The starting design is an antibody Fv that sits across a largely helical face of its target, a DUF7674 domain-containing protein from Pseudomonadota. VH covers the central and C-terminal helices, while VL reaches toward an acidic loop nearer the N-terminus. All structures and binding outcomes here come from computation rather than measurement.

Target: MMGREELLGALVAASGGVQAAYEEILDAWGSEEPPVTTLLAALGYRIAEDFDSTDVDANRRLFSLIEQAMESGDNGLRTVVATGLIEALAVRAVQTEGLWKRMAPLLGPRSLYHAEAWLSE

Starting design: VH: QVQLVQSGAEVKKPGSSVKVSCKASGYTSKRYYISWVRQAPGQGLEYLGIILPNEDLTNYNEKFKGRVTITADKSTSTAYMELSSLRSEDTAVYYCARSYRTLRLSILAIMVWGQGTMVTVSS VL: DVVMTQSPLSLPVTLGQPASISCRSSQSLRKNPTGSGLYWFQQRPGQSPRRLIYEASKRASGVPDRFSGSGSGTDFTLKISRVEAEDVGVYYCMQSRDHSYTFGQGTKLEIK

Co-folded model of the target and the binder:
Amino acid sequence: MMGREELLGALVAASGGVQAAYEEILDAWGSEEPPVTTLLAALGYRIAEDFDSTDVDANRRLFSLIEQAMESGDNGLRTVVATGLIEALAVRAVQTEGLWKRMAPLLGPRSLYHAEAWLSE
Amino acid sequence: QVQLVQSGAEVKKPGSSVKVSCKASGYTSKRYYISWVRQAPGQGLEYLGIILPNEDLTNYNEKFKGRVTITADKSTSTAYMELSSLRSEDTAVYYCARSYRTLRLSILAIMVWGQGTMVTVSS
Amino acid sequence: DVVMTQSPLSLPVTLGQPASISCRSSQSLRKNPTGSGLYWFQQRPGQSPRRLIYEASKRASGVPDRFSGSGSGTDFTLKISRVEAEDVGVYYCMQSRDHSYTFGQGTKLEIK
């Protein structure tokens, strides 16, 4: 079962942009620990922001990891990934014309379902 | 306007389970959650967990160590909270509450409360 | 877990006088895109709780302007500028960090 620390480590390892976003949010919070949803939102936003400049294989790895987390038996992990990472990713993606259309095919079925439900409002 | 109507009061024996329903009427969006909170007689409010009904995404208070299960039926706009292995200290009024999130990623926690359901656990 | 500590737990007040309730969190509740937040609820005798304040300082719809919230980080305050008889009840602060809600112990406001 994928845990929070495993997910974060794998996402950071898959992309330098994700690593930078991770370090930036930790630095902004200093000695305080950011909420998990805040941290994951920063990563989701950055993944969408960097989509066109990130290697295709890295993007596929990132979206695969996100879907693996959504398949986790850990209800808490799924909930923070959905409401933190996926919502921020979707919100950022719709801010750039055409980006959501290019990104959506890479999302797994659980990730896509949440993102589409979120955006349809 | 959204209203939350809960099932009626229950009297239960120790060791049994209770399942409380919470039906939402009026407009519902895909971005809302139903939270469950209880209040023992003369005591404060205690969070049990939440569900995002569209996908059955949940989060639970760890204190209950798997005794609580929250589910939803989208076709009837009803959420359920089941608490198992009941003890006398589970005697409380159980509330459902609804919150809503916006595309601006703002949190609008608990906007509306149900009327409460008294659950009495006694032998 | 985020622990919310209210002070005082009992608040007798004279009608027409101000009241102030403090709430402290064990972890920062900084505003952020997916949010932690600080909320205040009022529970009148025999009733369900109702929301007074969200995002530390914003009044919910229908809440009189004599109620105000302030604070940030770990220290928050609810103020009632002029207490009325209808304000009797228990006041709770709550945090919503990572969908894990915790409430303060409650402050029972009574008329002297």
């Amino acid at each position: 079962m994928m845990g929070r620390e495993e997910l974060l480590g794998a996402l950071v390892a898959a992309s330098g942009g994700v690593q930078a976003a991770y370090e930036e949010i930790l630095d902004a919070w200093g000695s305080e620990e950011p909420p998990v949803t805040t941290l994951l939102a920063a990563l989701g936003y950055r993944i969408a922001e960097d989509f066109d400049s990130t290697d295709v294989d890295a993007n596929r790895r990132l979206f695969s990891l996100i879907e693996q987390a959504m398949e986790s038996g850990d209800n808490g992990l799924r909930t923070v990934v959905a409401t933190g990472l996926i919502e921020a990713l979707a919100v950022r993606a719709v801010q750039t014309e055409g980006l959501w259309k290019r990104m959506a095919p890479l999302l797994g079925p659980r990730s896509l379902y949440h993102a589409e439900a979120w955006l349809s409002e | 306007q959204v209203q939350l109507v809960q099932s009626g009061a229950e009297v239960k024996k120790p060791g049994s389970s209770v399942k409380v329903s919470c039906k939402a009427s009026g407009y519902t969006s895909k971005r809302y959650y139903i939270s469950w909170v209880r209040q023992a007689p003369g005591q404060g409010l205690e969070y049990l967990g939440i569900i995002l009904p569209n996908e059955d995404l949940t989060n639970y208070n760890e204190k209950f160590k798997g005794r609580v299960t929250i589910t939803a039926d989208k076709s009837t706009s009803t959420a359920y909270m089941e608490l198992s292995s009941l003890r006398s200290e589970d005697t409380a009024v159980y509330y459902c509450a609804r919150s809503y999130r916006t595309l601006r990623l703002s949190i609008l926690a608990i906007m509306v409360w149900g009327q409460g359901t008294m659950v009495t656990v006694s032998s | 877990d985020v622990v919310m500590t209210q002070s005082p737990l009992s608040l007798p007040v004279t009608l027409g006088q101000p009241a102030s309730i403090s709430c402290r969190s064990s972890q920062s509740l900084r505003k952020n895109p997916t949010g932690s937040g600080l909320y205040w609820f009022q529970q009148r005798p025999g009733q369900s709780p109702r929301r007074l304040i969200y995002e530390a300082s914003k009044r919910a719809s229908g809440v009189p302007d004599r109620f105000s919230g302030s604070g940030s980080g770990t220290d928050f305050t609810l103020k009632i500028s002029r207490v009325e008889a209808e304000d009797v009840g228990v006041y709770y602060c709550m945090q919503s960090r990572d969908h894990s809600y915790t409430f303060g112990q409650g402050t029972k406001l009574e008329i002297k």

Numbering is sequential along each chain. Binder residues are marked VH or VL, and unmarked residues are the target's. Each candidate is built on the incumbent, the best design so far, and its swaps are carried forward only if it ranks higher.

The first candidate combines VH Arg101Glu and VL Arg30Asp. The VH arginine, in CDR-H3, pairs with Glu87 and rests on Trp118. The VL arginine, in CDR-L1, pairs with Glu32, touches Trp29 and hydrogen-bonds to the Ala28 backbone. Predicted verdict: strongly destabilizing for binding. No reliable pose emerges, plausibly because both swaps set acid against acid.

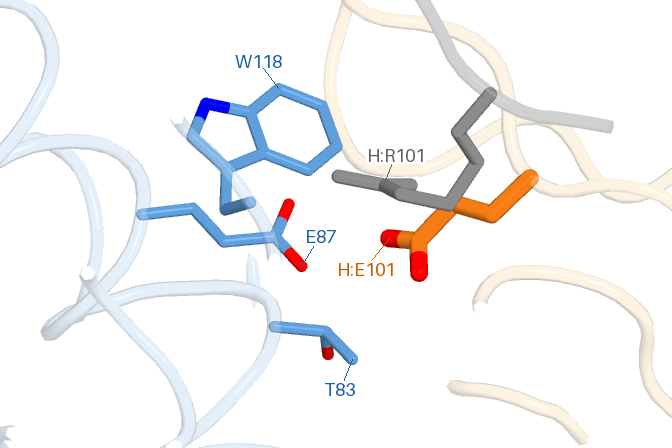
VH Arg101Glu, with the old side chain gray, the new one orange, and the target's Thr83, Glu87 and Trp118 blue. Dashes in these pictures mark polar contacts in a single prediction; the description keeps to bonds found in a majority of the models.

VH Glu55Leu and VH Arg101Phe replace the CDR-H2 glutamate that touches Tyr113 and hydrogen-bonds to His114, along with the partner of Glu87. Computed affinity stands far below the incumbent's. Placement is uncertain, but neither hydrophobic side chain could keep those polar bonds.

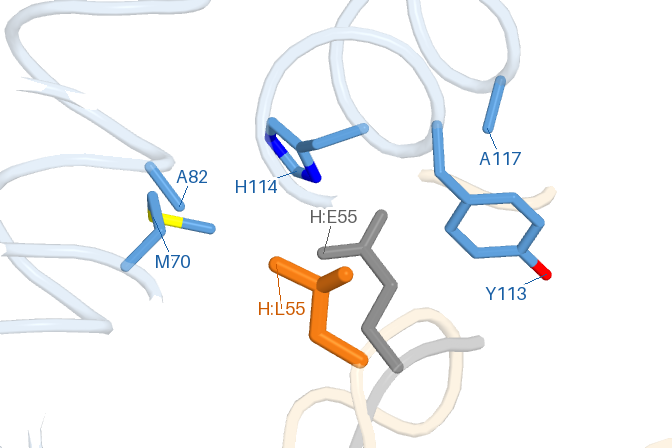
VH Glu55Leu near Tyr113 and His114.

VH Arg31Ile and VH Leu105Thr change a CDR-H1 arginine bonded to the backbones of Trp118 and Glu121, and a CDR-H3 leucine lying against Glu87. Modeling suggests that the binder loses affinity. Without a dependable pose, lost hydrogen bonds and reduced packing both remain possible causes.

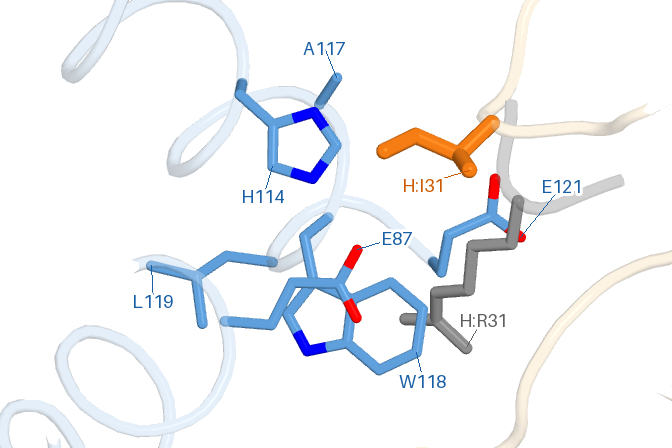
VH Arg31Ile near Trp118 and Glu121.

VH Asn54Ser shortens a CDR-H2 residue touching Tyr113, while VH Arg101Ile replaces the arginine facing Glu87. In prediction, this candidate looks like a step backward. Its contacts are unresolved, though isoleucine cannot supply a salt bridge.

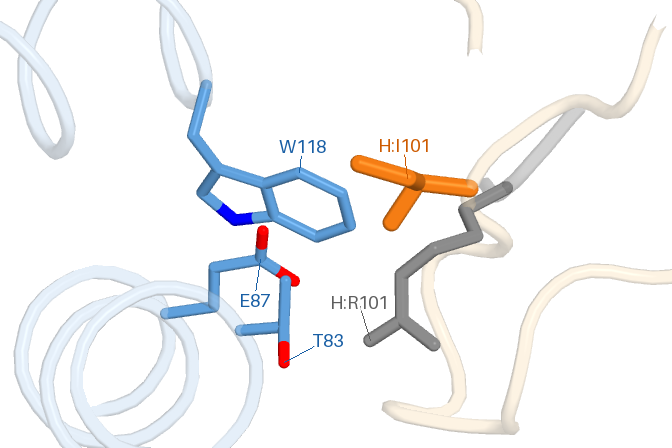
VH Arg101Ile near Glu87 and Trp118.

VL Thr34Val puts a methyl in place of a CDR-L1 hydroxyl that bonds to Thr37. The candidate is predicted to rank alongside the incumbent, which stays. Valine makes no lasting target contact, suggesting that this hydrogen bond contributes little.

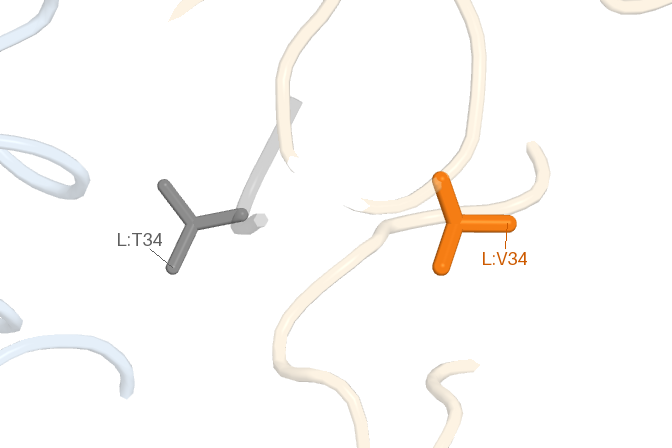
VL Thr34Val, with the old binder laid onto the new pose and no target residue close enough to draw.

VH Leu103Arg changes a CDR-H3 leucine that rests on Trp118. Predicted verdict: stabilizing for binding, and the candidate becomes the incumbent. Arginine keeps the Trp118 contact, reaches Leu119 and hydrogen-bonds to its backbone. Its aliphatic stem probably stands in for leucine, while its charged tip suits an exposed carbonyl at the helix end.

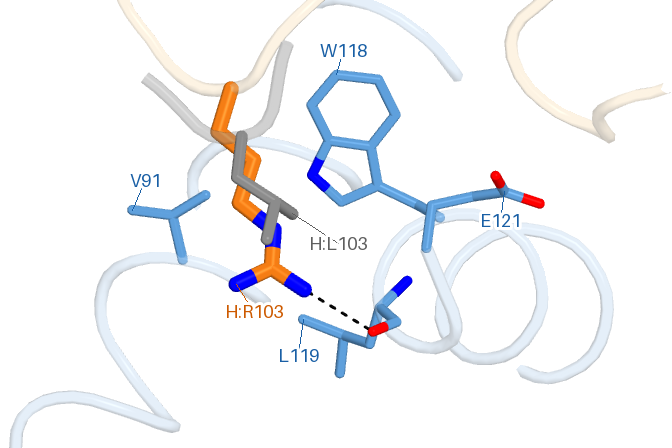
VH Leu103Arg near Val91, Trp118 and Leu119.

VH Asp56Asn and VH Leu57Tyr alter neighbors in CDR-H2. The aspartate has no persistent partner on the target, and the leucine lies against Arg78. Computed affinity stands far below the incumbent's. No trustworthy pose is available, so crowding by the larger ring is only a conjecture.

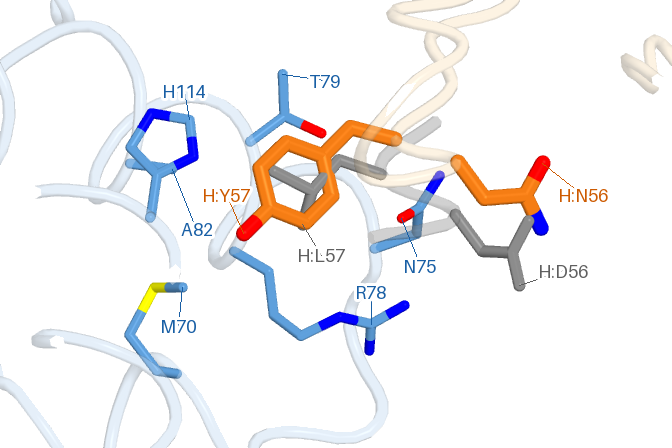
VH Asp56Asn and VH Leu57Tyr near Asn75, Arg78 and Thr79.

VH Ser29Val replaces a CDR-H1 serine bonded to Glu121, and VH Arg101Asp replaces the partner of Glu87. Modeling suggests a loss of affinity. Valine loses touch with the target, aspartate sits close to the like charge of Glu87, and VH Lys30 releases Ala117 and Glu121. Repulsion and lost bonds probably outweigh a new contact between VL Ser28 and Glu32.

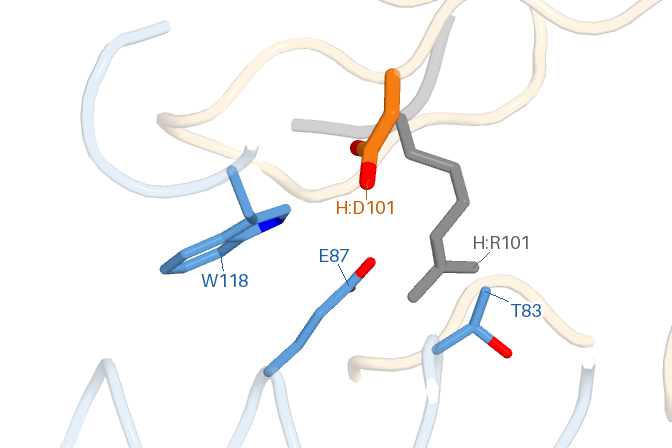
VH Arg101Asp near Glu87 and Trp118.

The next candidate pairs VH Lys30His with VL Asp98Leu. The CDR-H1 lysine touches Ala117 and bonds through its backbone to Glu121. The CDR-L3 aspartate nestles against Pro35 and bonds to the Val36 and Thr37 backbones and the Thr37 side chain. In prediction, this looks like a large step backward. The pose is uncertain, but leucine's side chain could accept none of those hydrogen bonds.

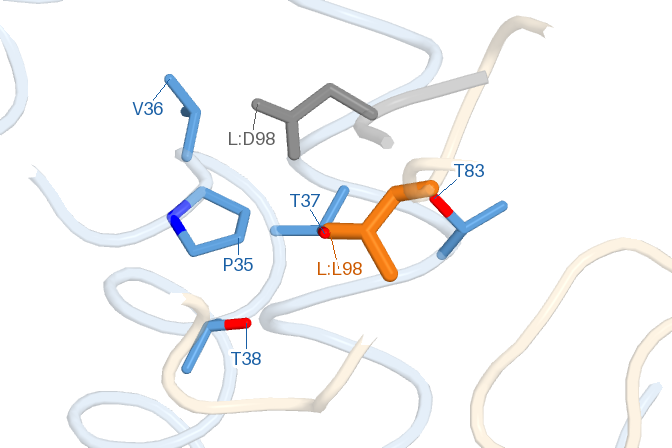
VL Asp98Leu, laid onto the earlier design's pose, near Pro35, Val36 and Thr37.

VH Leu57Gln and VL Arg30Gln put amides where leucine meets Arg78 and arginine meets Ala28, Trp29 and Glu32. The candidate is expected to rank far below the incumbent. It cannot be placed reliably, and the loss of either hydrophobic surface or positive charge could contribute.

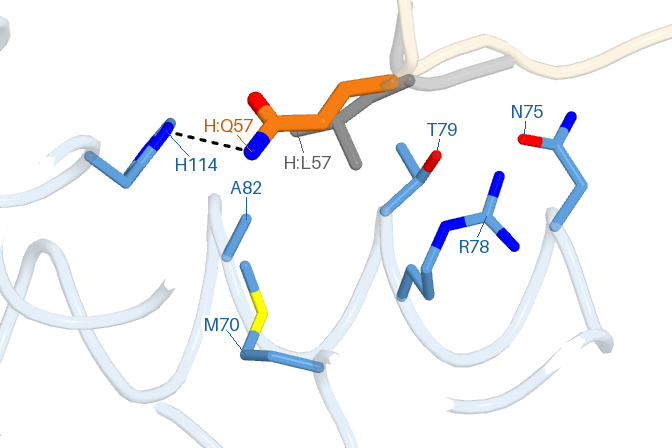
VH Leu57Gln near Arg78, Thr79 and Ala82.

VH Leu57Asn and VL Arg30Leu replace the same partners of Arg78 and Glu32. Predicted verdict: strongly destabilizing for binding. Asparagine hydrogen-bonds to Arg78 and touches Thr79, while the new leucine makes no stable contact. VL Lys31 takes over Trp29 and Glu32, VL Ser28 bonds to Glu32, and VH Lys30 leaves Ala117. The substitute contacts apparently fail to repay what is lost.

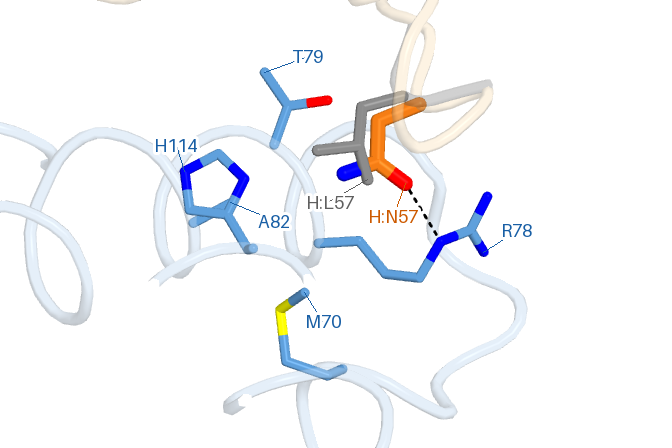
VH Leu57Asn near Arg78 and Thr79.

VH Glu55Asp and VH Leu57Asp change the CDR-H2 residues lying against Tyr113, His114 and Arg78. Computed affinity stands below the incumbent's. VH Asp55 keeps His114 but loses Tyr113. VH Asp57 touches Thr79 and forms salt bridges with Arg78 and Arg110, and VH Leu52 meets Thr83. The bridges may not cover the lost packing and the cost of stripping water from a carboxylate.

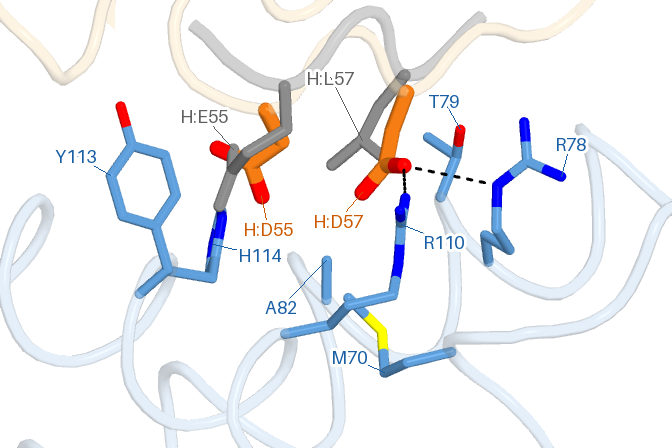
VH Glu55Asp and VH Leu57Asp near Arg78, Arg110, Tyr113 and His114.

VH Thr58Val and VL Thr34Tyr replace threonines whose side chains bond to Asn75 from CDR-H2 and to Thr37 from CDR-L1. Modeling suggests that affinity falls. Valine keeps a backbone bond to Thr79 but merely touches Asn75. Tyrosine shifts to Thr38 and Ala41, bonding to Thr38 through its backbone. Either the missing Asn75 bond or the ring's bulk may be responsible.

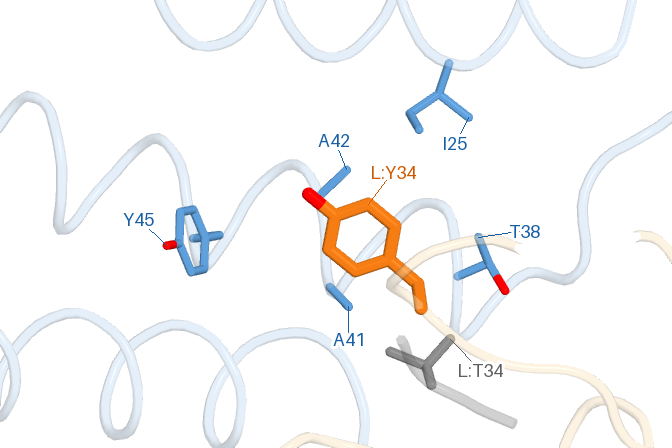
VL Thr34Tyr near Thr38 and Ala41, with the old binder laid onto the new pose.

VH Tyr33Trp enlarges a CDR-H1 ring that has no regular target contact, while VL Arg30Leu again replaces the partner of Trp29 and Glu32. In prediction, this looks like a large improvement, and both swaps enter the incumbent. Tryptophan lies against Thr79 and Thr83, VH Thr102 gains Glu121, and the leucine stays out of contact. The larger ring plausibly fills space over the central helix, although it is not tested alone.

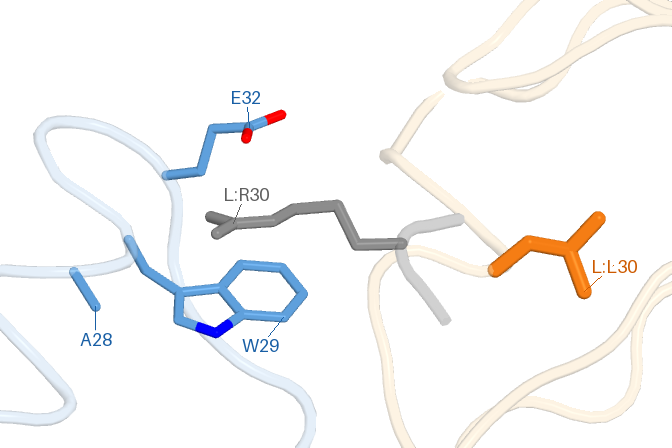
VL Arg30Leu near Ala28, Trp29 and Glu32.

VH Glu55Asp shortens the acid beside Tyr113 and His114, and VL Asp98Glu lengthens the one bonded to Val36 and Thr37. The candidate is predicted to rank far below the incumbent. Both acids keep their partners, and VH Leu57 gains Thr79 and Ala82, while VH Thr102 loses Glu121 and VL Arg97 loses its bond to Pro34. These small shifts do not explain so large a drop.

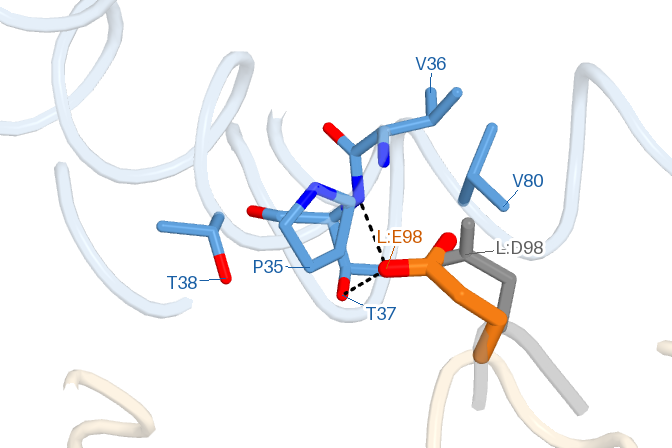
VL Asp98Glu near Pro35, Val36 and Thr37.

VH Arg31Asn and VL Arg97Met replace two arginines. The first now only touches Glu121, and the second, in CDR-L3, rests on Pro35 and bonds to the Glu33 and Pro34 backbones. Predicted verdict: destabilizing for binding. The Glu121 and Pro35 contacts survive, but the backbone bonds vanish. Removing positive charge near acidic residues may also hurt.

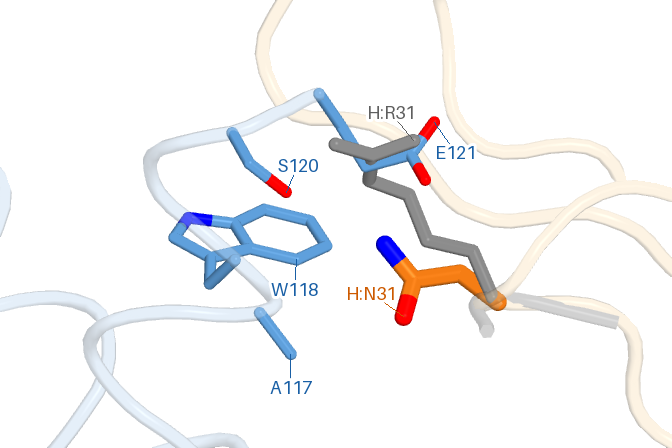
VH Arg31Asn near Ala117, Trp118 and Glu121.

VH Ile110Gly, in CDR-H3, and VL Leu30Arg change two residues that do not consistently touch the target. Computed affinity stands above the incumbent's, and both swaps are kept. The restored arginine regains Trp29 and the Glu32 salt bridge, while glycine stays out of contact. VH Lys30 loses Ala117, and VH Asn54 loses Tyr113. The salt bridge is a plausible benefit, but it cannot be separated from any effect of glycine on the loop.

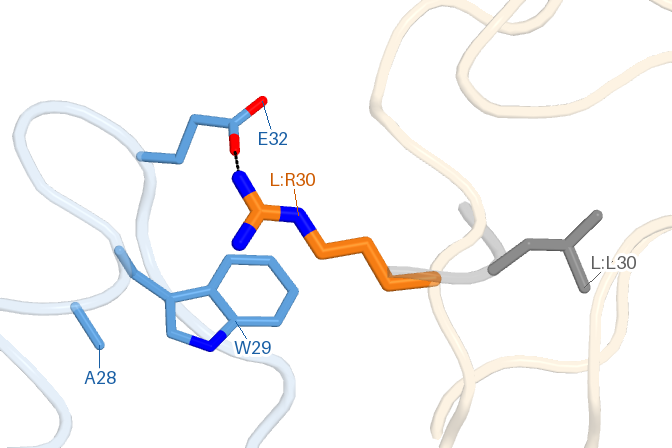
VL Leu30Arg near Ala28, Trp29 and Glu32.

This last candidate is the best of the series. It differs from the start by VH Tyr33Trp, VH Leu103Arg and VH Ile110Gly, is predicted to rank far above it, and has a confidently modeled interface.

Final design: VH: QVQLVQSGAEVKKPGSSVKVSCKASGYTSKRYWISWVRQAPGQGLEYLGIILPNEDLTNYNEKFKGRVTITADKSTSTAYMELSSLRSEDTAVYYCARSYRTRRLSILAGMVWGQGTMVTVSS VL: DVVMTQSPLSLPVTLGQPASISCRSSQSLRKNPTGSGLYWFQQRPGQSPRRLIYEASKRASGVPDRFSGSGSGTDFTLKISRVEAEDVGVYYCMQSRDHSYTFGQGTKLEIK

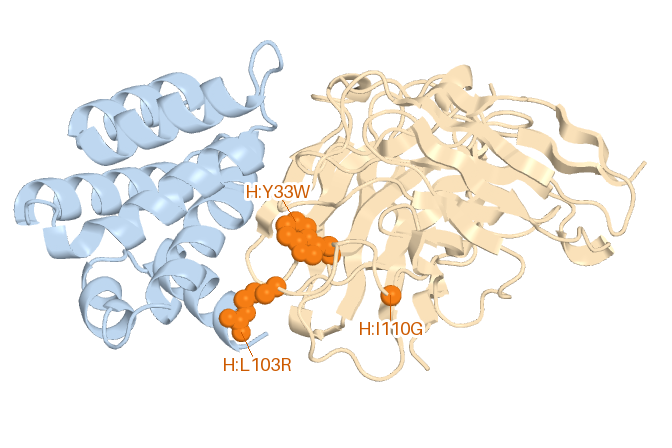
The final complex, with the target pale blue, the binder pale orange and the side chains that differ from the start as orange spheres.

The predictions favor arginine at VH 103, against Trp118 and the Leu119 backbone, the only gain isolated by a single swap. The other preferences are inferred from paired swaps. They include arginines at VH 101 opposite Glu87, VH 31 beside Glu121 and VL 97 over Pro35. Arginine also suits VL 30 opposite Glu32, though a design can rank well without it. Over the central helix, the favored set is tryptophan at VH 33, leucine at VH 57 and threonine at VH 58. Glutamate at VH 55 and aspartate at VL 98 supply hydrogen bonds to His114 and to Val36 and Thr37, respectively, while VL 34 tolerates valine.

The predictions disfavor designs that put an acid or a hydrophobic residue at VH 101, a polar or bulky residue at VH 57, or anything else tried at VH 55 and VL 98, even the other acid.